Side-chain preferences of a minibinder against shikimate kinase

A glycine in a helix near the C-terminus of shikimate kinase was the most distinctive residue of this site. With no side chain of its own, and an alanine about a turn away on either side, it left a low patch among larger hydrophobic and charged residues. The site continued onto a neighbouring strand and loop.

Target sequence: MSRLFYLIGPPGSGKRTVGLELTRLTGAALLDNHIINDPMFAAFGFTGQGDPPAEVWSFTRRLRALLLEAVAAAPAGVSHIFTNYLADLPGEAEMIGKFAALAEQRGATFVPVFLTCPTEELRRRMPLPERRARLKLTDPDTLQAVLDSKGVLPVPEGMLTLDTSRLSPEEAARAIMGHAEALALSSSNPHP

Starting binder, 92 residues: EKYPLAMLISKLKSEKQAKKVYKVFLKYAGVKPEGKKKVIELKKGSQVIVLVIKYVINIIAKGENKKDIEEAKKEMKKAAEEAEKELKKKEQ

The two are predicted to dock like this:
């Protein structure tokens, strides 16, 4: 019935574009990190140059907590899409469990998806006009440094992985919808 | 490889559940859910979706020009047949 999509991948992997296609197919609300970060960045006067002030992150954390409370209280028929870059660092995988728990609380099908993309293609995407217009990371060398220092969370066994250098956003979204149906059918057979 | 394929194989608990997933793939591809195999033309490639026992195979093949697309389509169909044969053996 309702779904909670969780699109996981590095900057430039296509989380937003795949998310927009999922919204087109399902009406699901796309709640990417920018809707949380941008109001707080604006309040701190951050215009996208350099690093955001460190103090801003406590406020984005509090806003995220409030947003998640609203999602938990939303009408049962509403589907949601969350996106994250998860690093290869201790504790990062726990975010998957937190969104799974939110989906369970809502009676929604949890649909985690890892979006992959070769680093060379990610670098090519960084300076594209669409990213700059949305105040996203645009410097290929900065992207490289992030990936070299933080990595990408290894895909947990059994989770869907889609290479967005090989799939259009529309094709990826359609694959996700077939996978979501499979997950919904699995949850309809609870263990005796 | 020169004609890279994107392949997804979904394993379901039953043939009835696999048929439901097959229909969902075809619904979002905009085609009638008939039979157990559908080849779909794309702007720069081709896609095949196959229902096999309790599995659904989804393969997308792309190319940069007409000759590459046609060769990728051949490789896609060959890969689909090999996957189907392998999955049928696995279920014996």
């Amino acid at each position: 019935m309702s779904r909670l999509f969780y699109l996981i991948g590095p900057p430039g992997s296509g989380k937003r574009t795949v998310g927009l296609e999922l919204t087109r197919l399902t009406g699901a609300a796309l709640l990417d990190n920018h809707i949380i970060n941008d109001p707080m960045f604006a309040a701190f006067g951050f215009t996208g140059q350099g690093d955001p002030p460190a103090e801003v992150w406590s406020f984005t954390r509090r806003l995220r907590a409030l947003l998640l409370e609203a999602v938990a209280a939303a009408p049962a028929g509403v589907s949601h899409i969350f996106t994250n870059y998860l690093a290869d660092l201790p504790g990062e995988a726990e975010m998957i469990g937190k969104f799974a728990a939110l989906a369970e609380q809502r009676g929604a099908t949890f649909v985690p998806v890892f979006l992959t993309c070769p680093t060379e293609e990610l670098r090519r995407r960084m300076p594209l006009p669409e990213r700059r217009a949305r105040l996203k990371l645009t410097d290929p060398d900065t992207l490289q440094a992030v990936l070299d220092s933080k990595g990408v969370l290894p895909v947990p066994e059994g989770m869907l992985t889609l290479d967005t250098s090989r799939l259009s956003p529309e094709e990826a979204a359609r694959a996700i919808m077939g996978h979501a149906e499979a997950l919904a059918l699995s949850s309809s057979n609870p263990h005796p | 490889e020169k004609y890279p394929l994107a392949m997804l194989i979904s394993k379901l608990k039953s043939e009835k559940q696999a048929k439901k997933v097959y229909k969902v793939f075809l619904k979002y591809a905009g085609v009638k859910p008939e039979g157990k195999k559908k080849v779909i033309e794309l702007k720069k490639g081709s896609q095949v979706i196959v229902l096999v026992i309790k599995y659904v195979i989804n393969i997308i093949a792309k190319g940069e020009n007409k000759k590459d697309i046609e060769e990728a389509k051949k490789e896609m169909k060959k890969a689909a047949e090999e996957a189907e044969k392998e999955l049928k053996k696995k279920e014996q």

All structures and binding changes here came from a model's assessment of each predicted interface, and none was measured.

At the start, the binder's first helix laid Phe25 against the target's Gly178 and Ala175, while its first and fourth strands met the loop around the target's Leu167. Below, replacements are always in the binder, residues numbered 160 or higher are always in the target, and the parent is the best design up to that point.

For this binder, p.Pro4Tyr was predicted to help binding. Position 4, in the first strand, rested against the target's Arg166 before and after, while the binder's Ala6 lost its contact with Leu167. Tyrosine generally suits a strand better than proline and offers arginine a broad aromatic face, either of which may explain the gain. This variant became the parent.

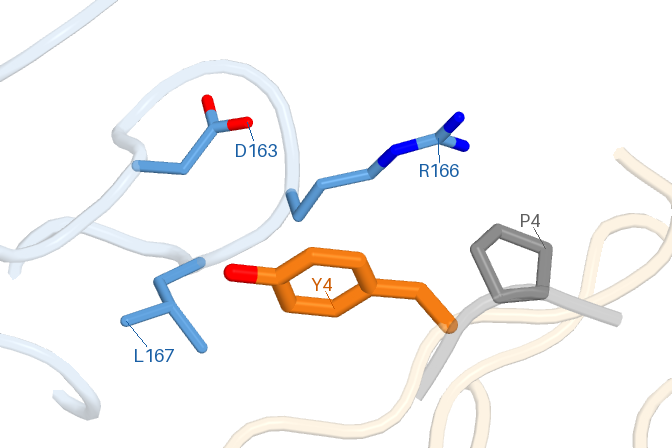
Close-up of p.Pro4Tyr, with the old side chain in gray, the new one in orange, and the target's Asp163, Arg166 and Leu167 in blue. Dashes in these pictures mark polar contacts in a single prediction; the text follows the consensus of the predictions, so the two can differ.

The variant with p.Phe25Trp and p.Leu42Gln was expected to bind far more weakly than the parent. Phe25 had covered Ala175 and Gly178, Leu42 in the second strand had only grazed Glu171 and Arg174, and the new binder could not be placed reliably. Tryptophan may have been too bulky for so close an approach, though the polar glutamine could also have been responsible.

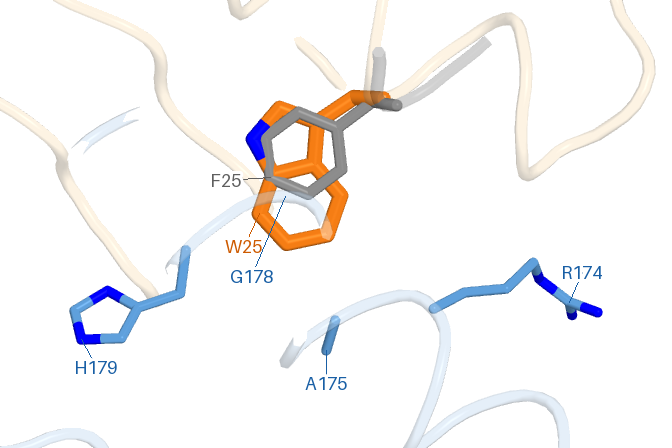
The p.Phe25Trp replacement beside the target's Arg174, Ala175, Gly178 and His179.

The prediction for p.Tyr28Phe was a probable impairment. Both rings, projecting from the first helix, lay against the target's Leu25, Arg174 and Met177. Only the hydroxyl was removed, and it had no modelled hydrogen bond to the target, so the contacts did not explain the loss. Tyr28 stayed.

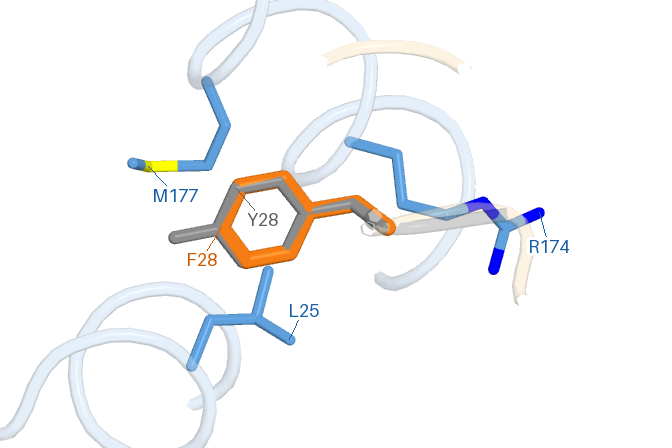
The p.Tyr28Phe replacement with the target's Leu25, Arg174 and Met177.

Next came p.Ser10Phe with p.Val21Lys, which badly hurt predicted binding. Ser10 in the first strand had just brushed Ala182, whereas Val21 in the first helix had sat against Glu181 and Ala182. No dependable complex emerged. Forcing a long, charged lysine into a valine's space was a plausible cause, but the added phenylalanine could not be ruled out.

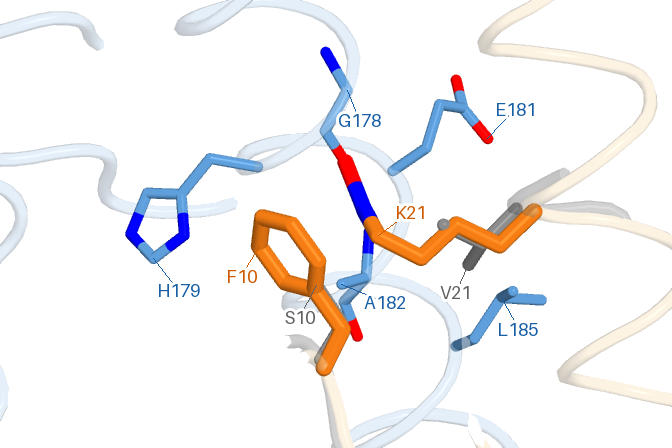
The p.Val21Lys and p.Ser10Phe replacements near the target's Gly178, His179, Glu181, Ala182 and Leu185.

Against the parent, p.Lys11Thr with p.Ile60Phe was predicted to make a far better binder. In the fourth strand, Ile60 had touched Leu167, and phenylalanine kept that contact while reaching Ala175. In the first strand, Lys11 had skimmed Ser186, and threonine made no lasting contact. A ring spanning the target's loop and helix seemed the likelier source of the gain, although neither replacement was tested alone. Both were carried forward.

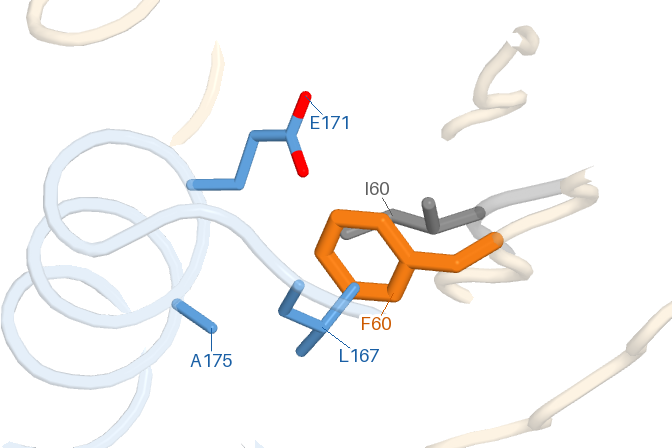
The p.Ile60Phe replacement beside the target's Leu167, Glu171 and Ala175.

In the p.Leu12Phe variant, the binder's modelled hold on the target was far weaker. Leu12, in a loop, had nestled against Ala182 and Leu185, and with phenylalanine the binding arrangement became uncertain. Since both side chains are hydrophobic, the trouble was probably the size and shape of the rigid ring.

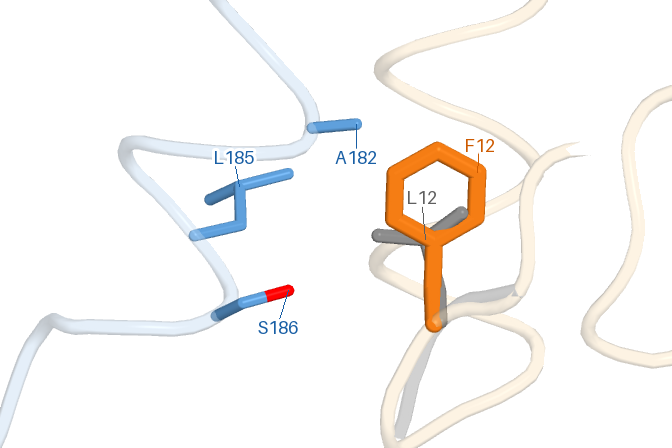
The p.Leu12Phe variant laid onto the parent's pose, with the target's Ala182, Leu185 and Ser186.

For this binder, p.Tyr28Lys severely hindered computed binding. Tyrosine had covered the target's Leu25, Arg174 and Met177, but the lysine variant found no convincing position on the target. A positive charge would presumably be unwelcome beside an arginine and two nonpolar side chains.

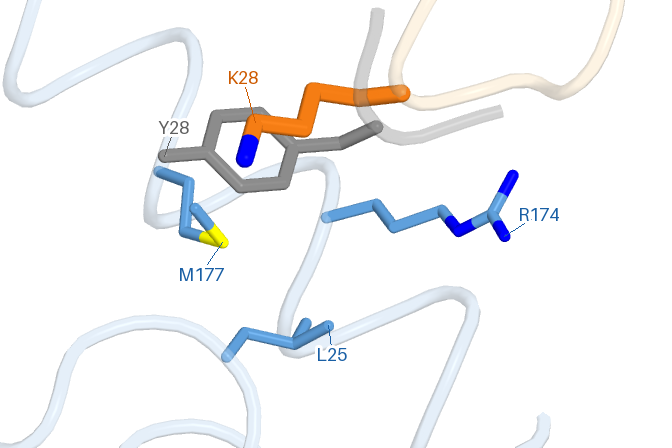
The p.Tyr28Lys replacement with the target's Leu25, Arg174 and Met177.

The variant combining p.Tyr4Asn and p.Val21Lys was expected to show much weaker binding than the parent. It removed the ring lying on Arg166 and the valine facing Glu181 and Ala182, and its complex was too uncertain to read. Lys21 had now appeared in two heavy losses with different partners, which cast suspicion on it without isolating it.

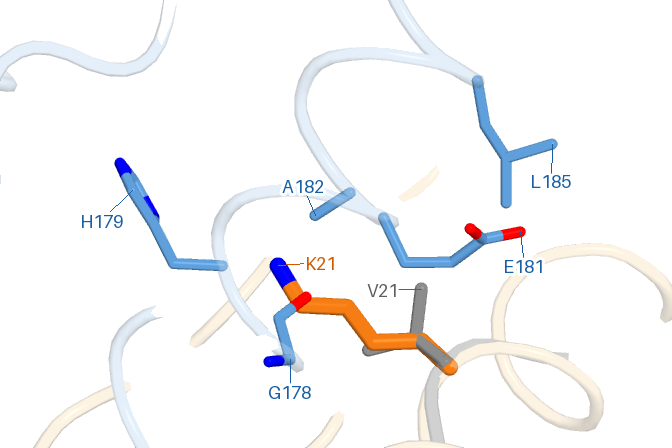
The p.Val21Lys replacement laid onto the parent's pose, near the target's Gly178, His179, Glu181, Ala182 and Leu185.

On this target, p.Leu8Tyr was modelled as a probable improvement. Leucine, in the first strand, had contacted only Leu160. Tyrosine kept that contact, extended to Leu162 and formed a hydrogen bond to the backbone of Thr161. Its nonpolar ring and polar tip apparently suited a stretch of target offering both leucine side chains and an accessible backbone. This variant became the parent.

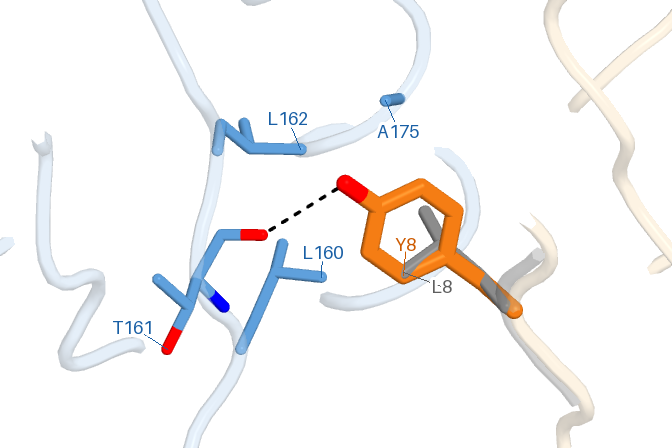
The p.Leu8Tyr replacement beside the target's Leu160, Thr161, Leu162 and Ala175.

Then came p.Lys77Glu, which did not appreciably change predicted binding. Neither residue at this position in the second helix made a persistent contact with the target, which probably explains why even a charge reversal mattered so little. The parent kept Lys77.

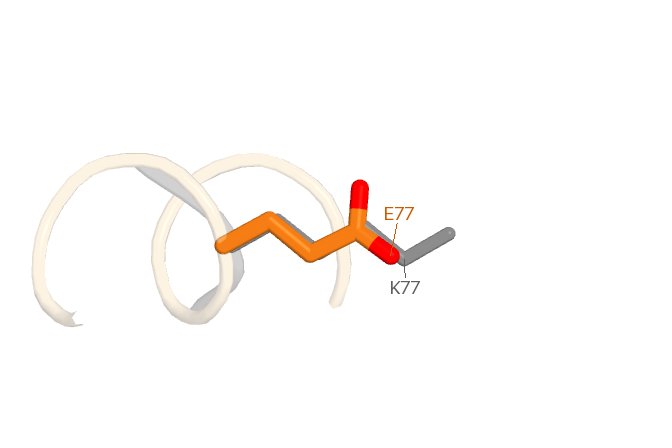
The p.Lys77Glu replacement, with no target residue near enough to be drawn.

Against the parent, p.Lys20Met was predicted to leave binding about the same. Both side chains reached from the first helix to Leu185. The hydrocarbon stem of lysine seemingly supplied what methionine could offer there, and the replacement was not kept.

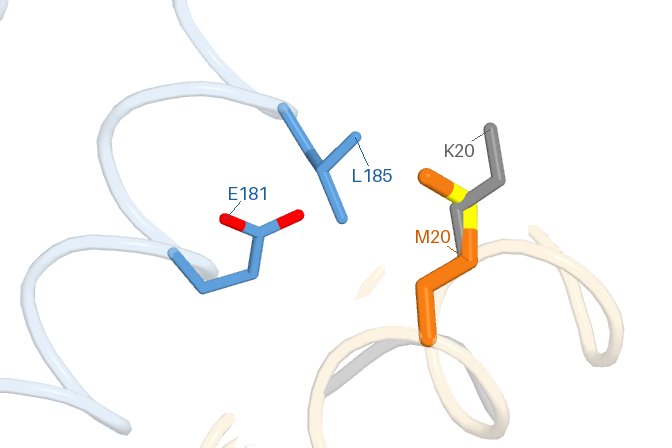
The p.Lys20Met replacement near the target's Glu181 and Leu185.

In the p.Leu42Pro variant, the computed hold on the target was much weaker. Leu42 leaned on Glu171 in this parent, and proline lost that contact. Elsewhere, the binder's Tyr8 gave up Leu160 and its hydrogen bond to Thr161 for a contact with Leu167, and Leu12 left Leu185. New hydrogen bonds from the Leu5 backbone to Arg166 and from Gln47 to Arg174 did not compensate. Proline lacks a backbone amide hydrogen, so it may have distorted the second strand and shifted the binder's seating.

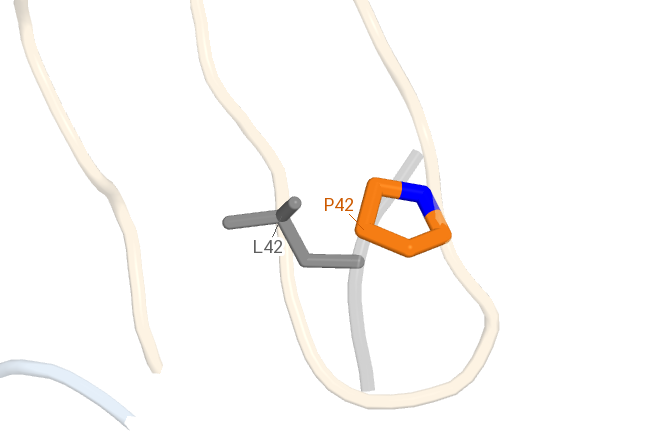
The p.Leu42Pro replacement, with the parent laid onto the new pose and no target residue close enough to show.

Together, p.Val24Lys and p.Lys43Phe were predicted to hinder binding. Val24 in the first helix had touched Met177 and Glu181, while lysine retained only Glu181, without a salt bridge. Loop position 43 stayed at the fringe of Glu171. The binder's Tyr28 left the target's Leu25 and gained packing and a hydrogen bond with Glu181, while its Lys20 lost Leu185 and its Phe25 lost Ala175. That pattern suggested that Lys24 had unsettled the helix's packing, though the two replacements were not separated.

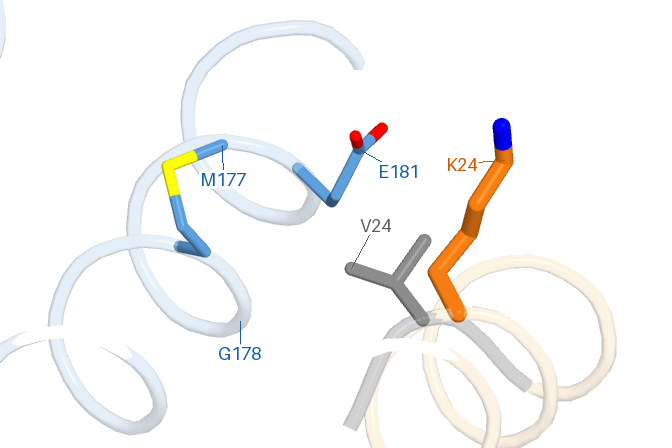
The p.Val24Lys replacement beside the target's Met177, Gly178 and Glu181.

The variant with p.Val21Tyr and p.Tyr28Arg was expected to bind far less well than the parent. Val21 had fitted against Glu181 and Ala182, and Tyr28 against the target's Leu25, Arg174 and Met177, but no trustworthy arrangement remained. Crowding at position 21, repulsion between the new arginine and Arg174, or both could account for it.

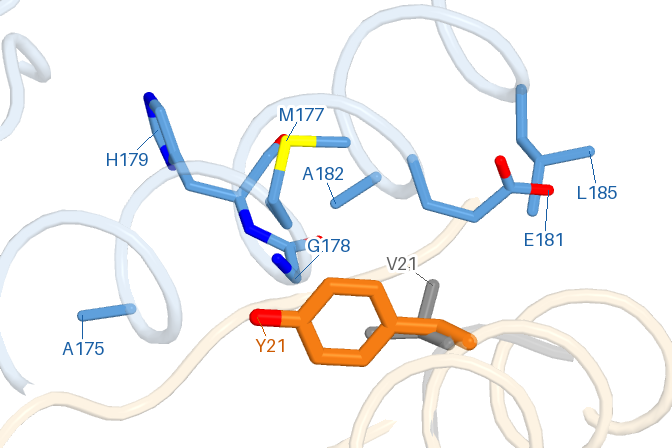
The p.Val21Tyr replacement laid onto the parent's pose, with target residues including Gly178, Glu181, Ala182 and Leu185.

For p.Tyr8Met with p.Tyr28Glu, the prediction was a probable impairment. Methionine kept Leu160 and reached Ala175, but lost Leu162 and the hydrogen bond to Thr161. Glutamate stayed against Arg174 and Met177 but lost the target's Leu25. The binder's Ala29 and Gln47 gained contacts with Arg174, and Phe60 with Glu171, without making up the difference. Either replacement might have caused the decline.

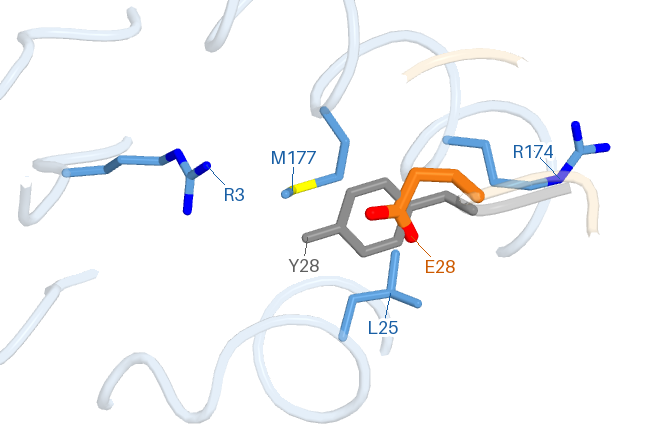
The p.Tyr28Glu replacement among the target's Arg3, Leu25, Arg174 and Met177.

As for p.Gln17Asp, it made no real difference to modelled binding. Glutamine and aspartate both touched Leu185 from the first helix, suggesting that this contact depended little on length or charge. The parent retained Gln17.

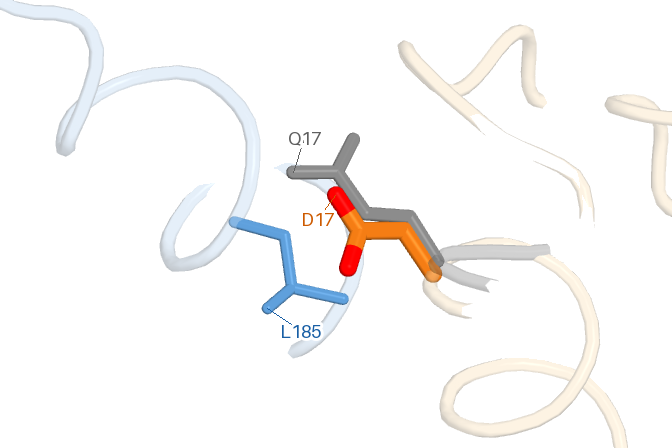
The p.Gln17Asp replacement next to the target's Leu185.

Against the parent, p.Tyr28Pro was predicted to give an essentially unchanged binder. Proline still met the target's Leu25, Arg174 and Met177. In addition, the binder's Ala29 settled against Arg174, Gln47 formed a hydrogen bond to that arginine, and Phe60 reached Glu171. Proline usually disrupts helices, but the preserved packing and added contacts may have offset that cost. An aromatic ring was evidently not essential here, although the parent kept Tyr28.

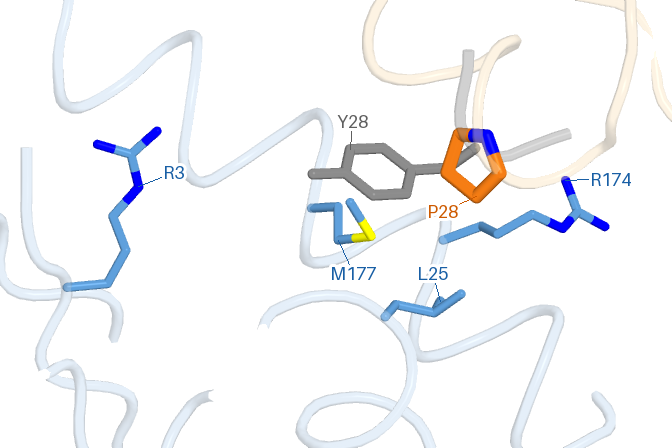
The p.Tyr28Pro replacement among the target's Arg3, Leu25, Arg174 and Met177.

The best design overall carried p.Pro4Tyr, p.Leu8Tyr, p.Lys11Thr and p.Ile60Phe. Its interface was modelled with confidence, and its predicted binding was far better than that of the starting binder.

Final sequence: EKYYLAMYISTLKSEKQAKKVYKVFLKYAGVKPEGKKKVIELKKGSQVIVLVIKYVINIFAKGENKKDIEEAKKEMKKAAEEAEKELKKKEQ

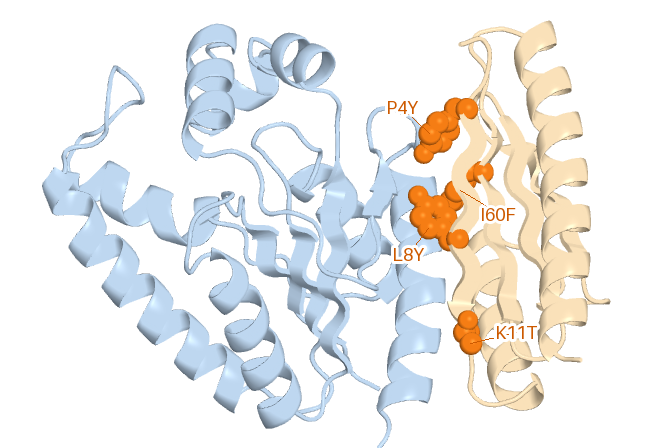
The whole final complex, with the target in pale blue, the binder in pale orange and the side chains that differ from the start as orange spheres.

Taken together, the predictions favored a closely fitted, largely nonpolar face against the target's helix. On the binder, that meant Phe25 over Ala175 and Gly178, compact valines at 21 and 24 around Glu181, and leucine at 12 against Ala182 and Leu185. Position 28 did best with tyrosine or proline against the target's Leu25, Arg174 and Met177. In the binder's strands, the predictions favored aromatics: Tyr4 on Arg166, Tyr8 on Leu160 and Leu162 with its hydrogen bond to Thr161, and Phe60, tested only alongside Thr11, across Leu167 and Ala175. Lys62 supplied a salt bridge to Glu171 and a hydrogen bond to the Arg166 backbone, but was never varied.

The predictions disfavored phenylalanine at binder positions 12 and 28, lysine at 28 and proline at 42. On the weaker evidence of paired replacements, they also argued against lysine or tyrosine at 21, lysine at 24, tryptophan at 25 and other charged residues at 28. Positions 17, 20 and 77 tolerated the one replacement tried at each.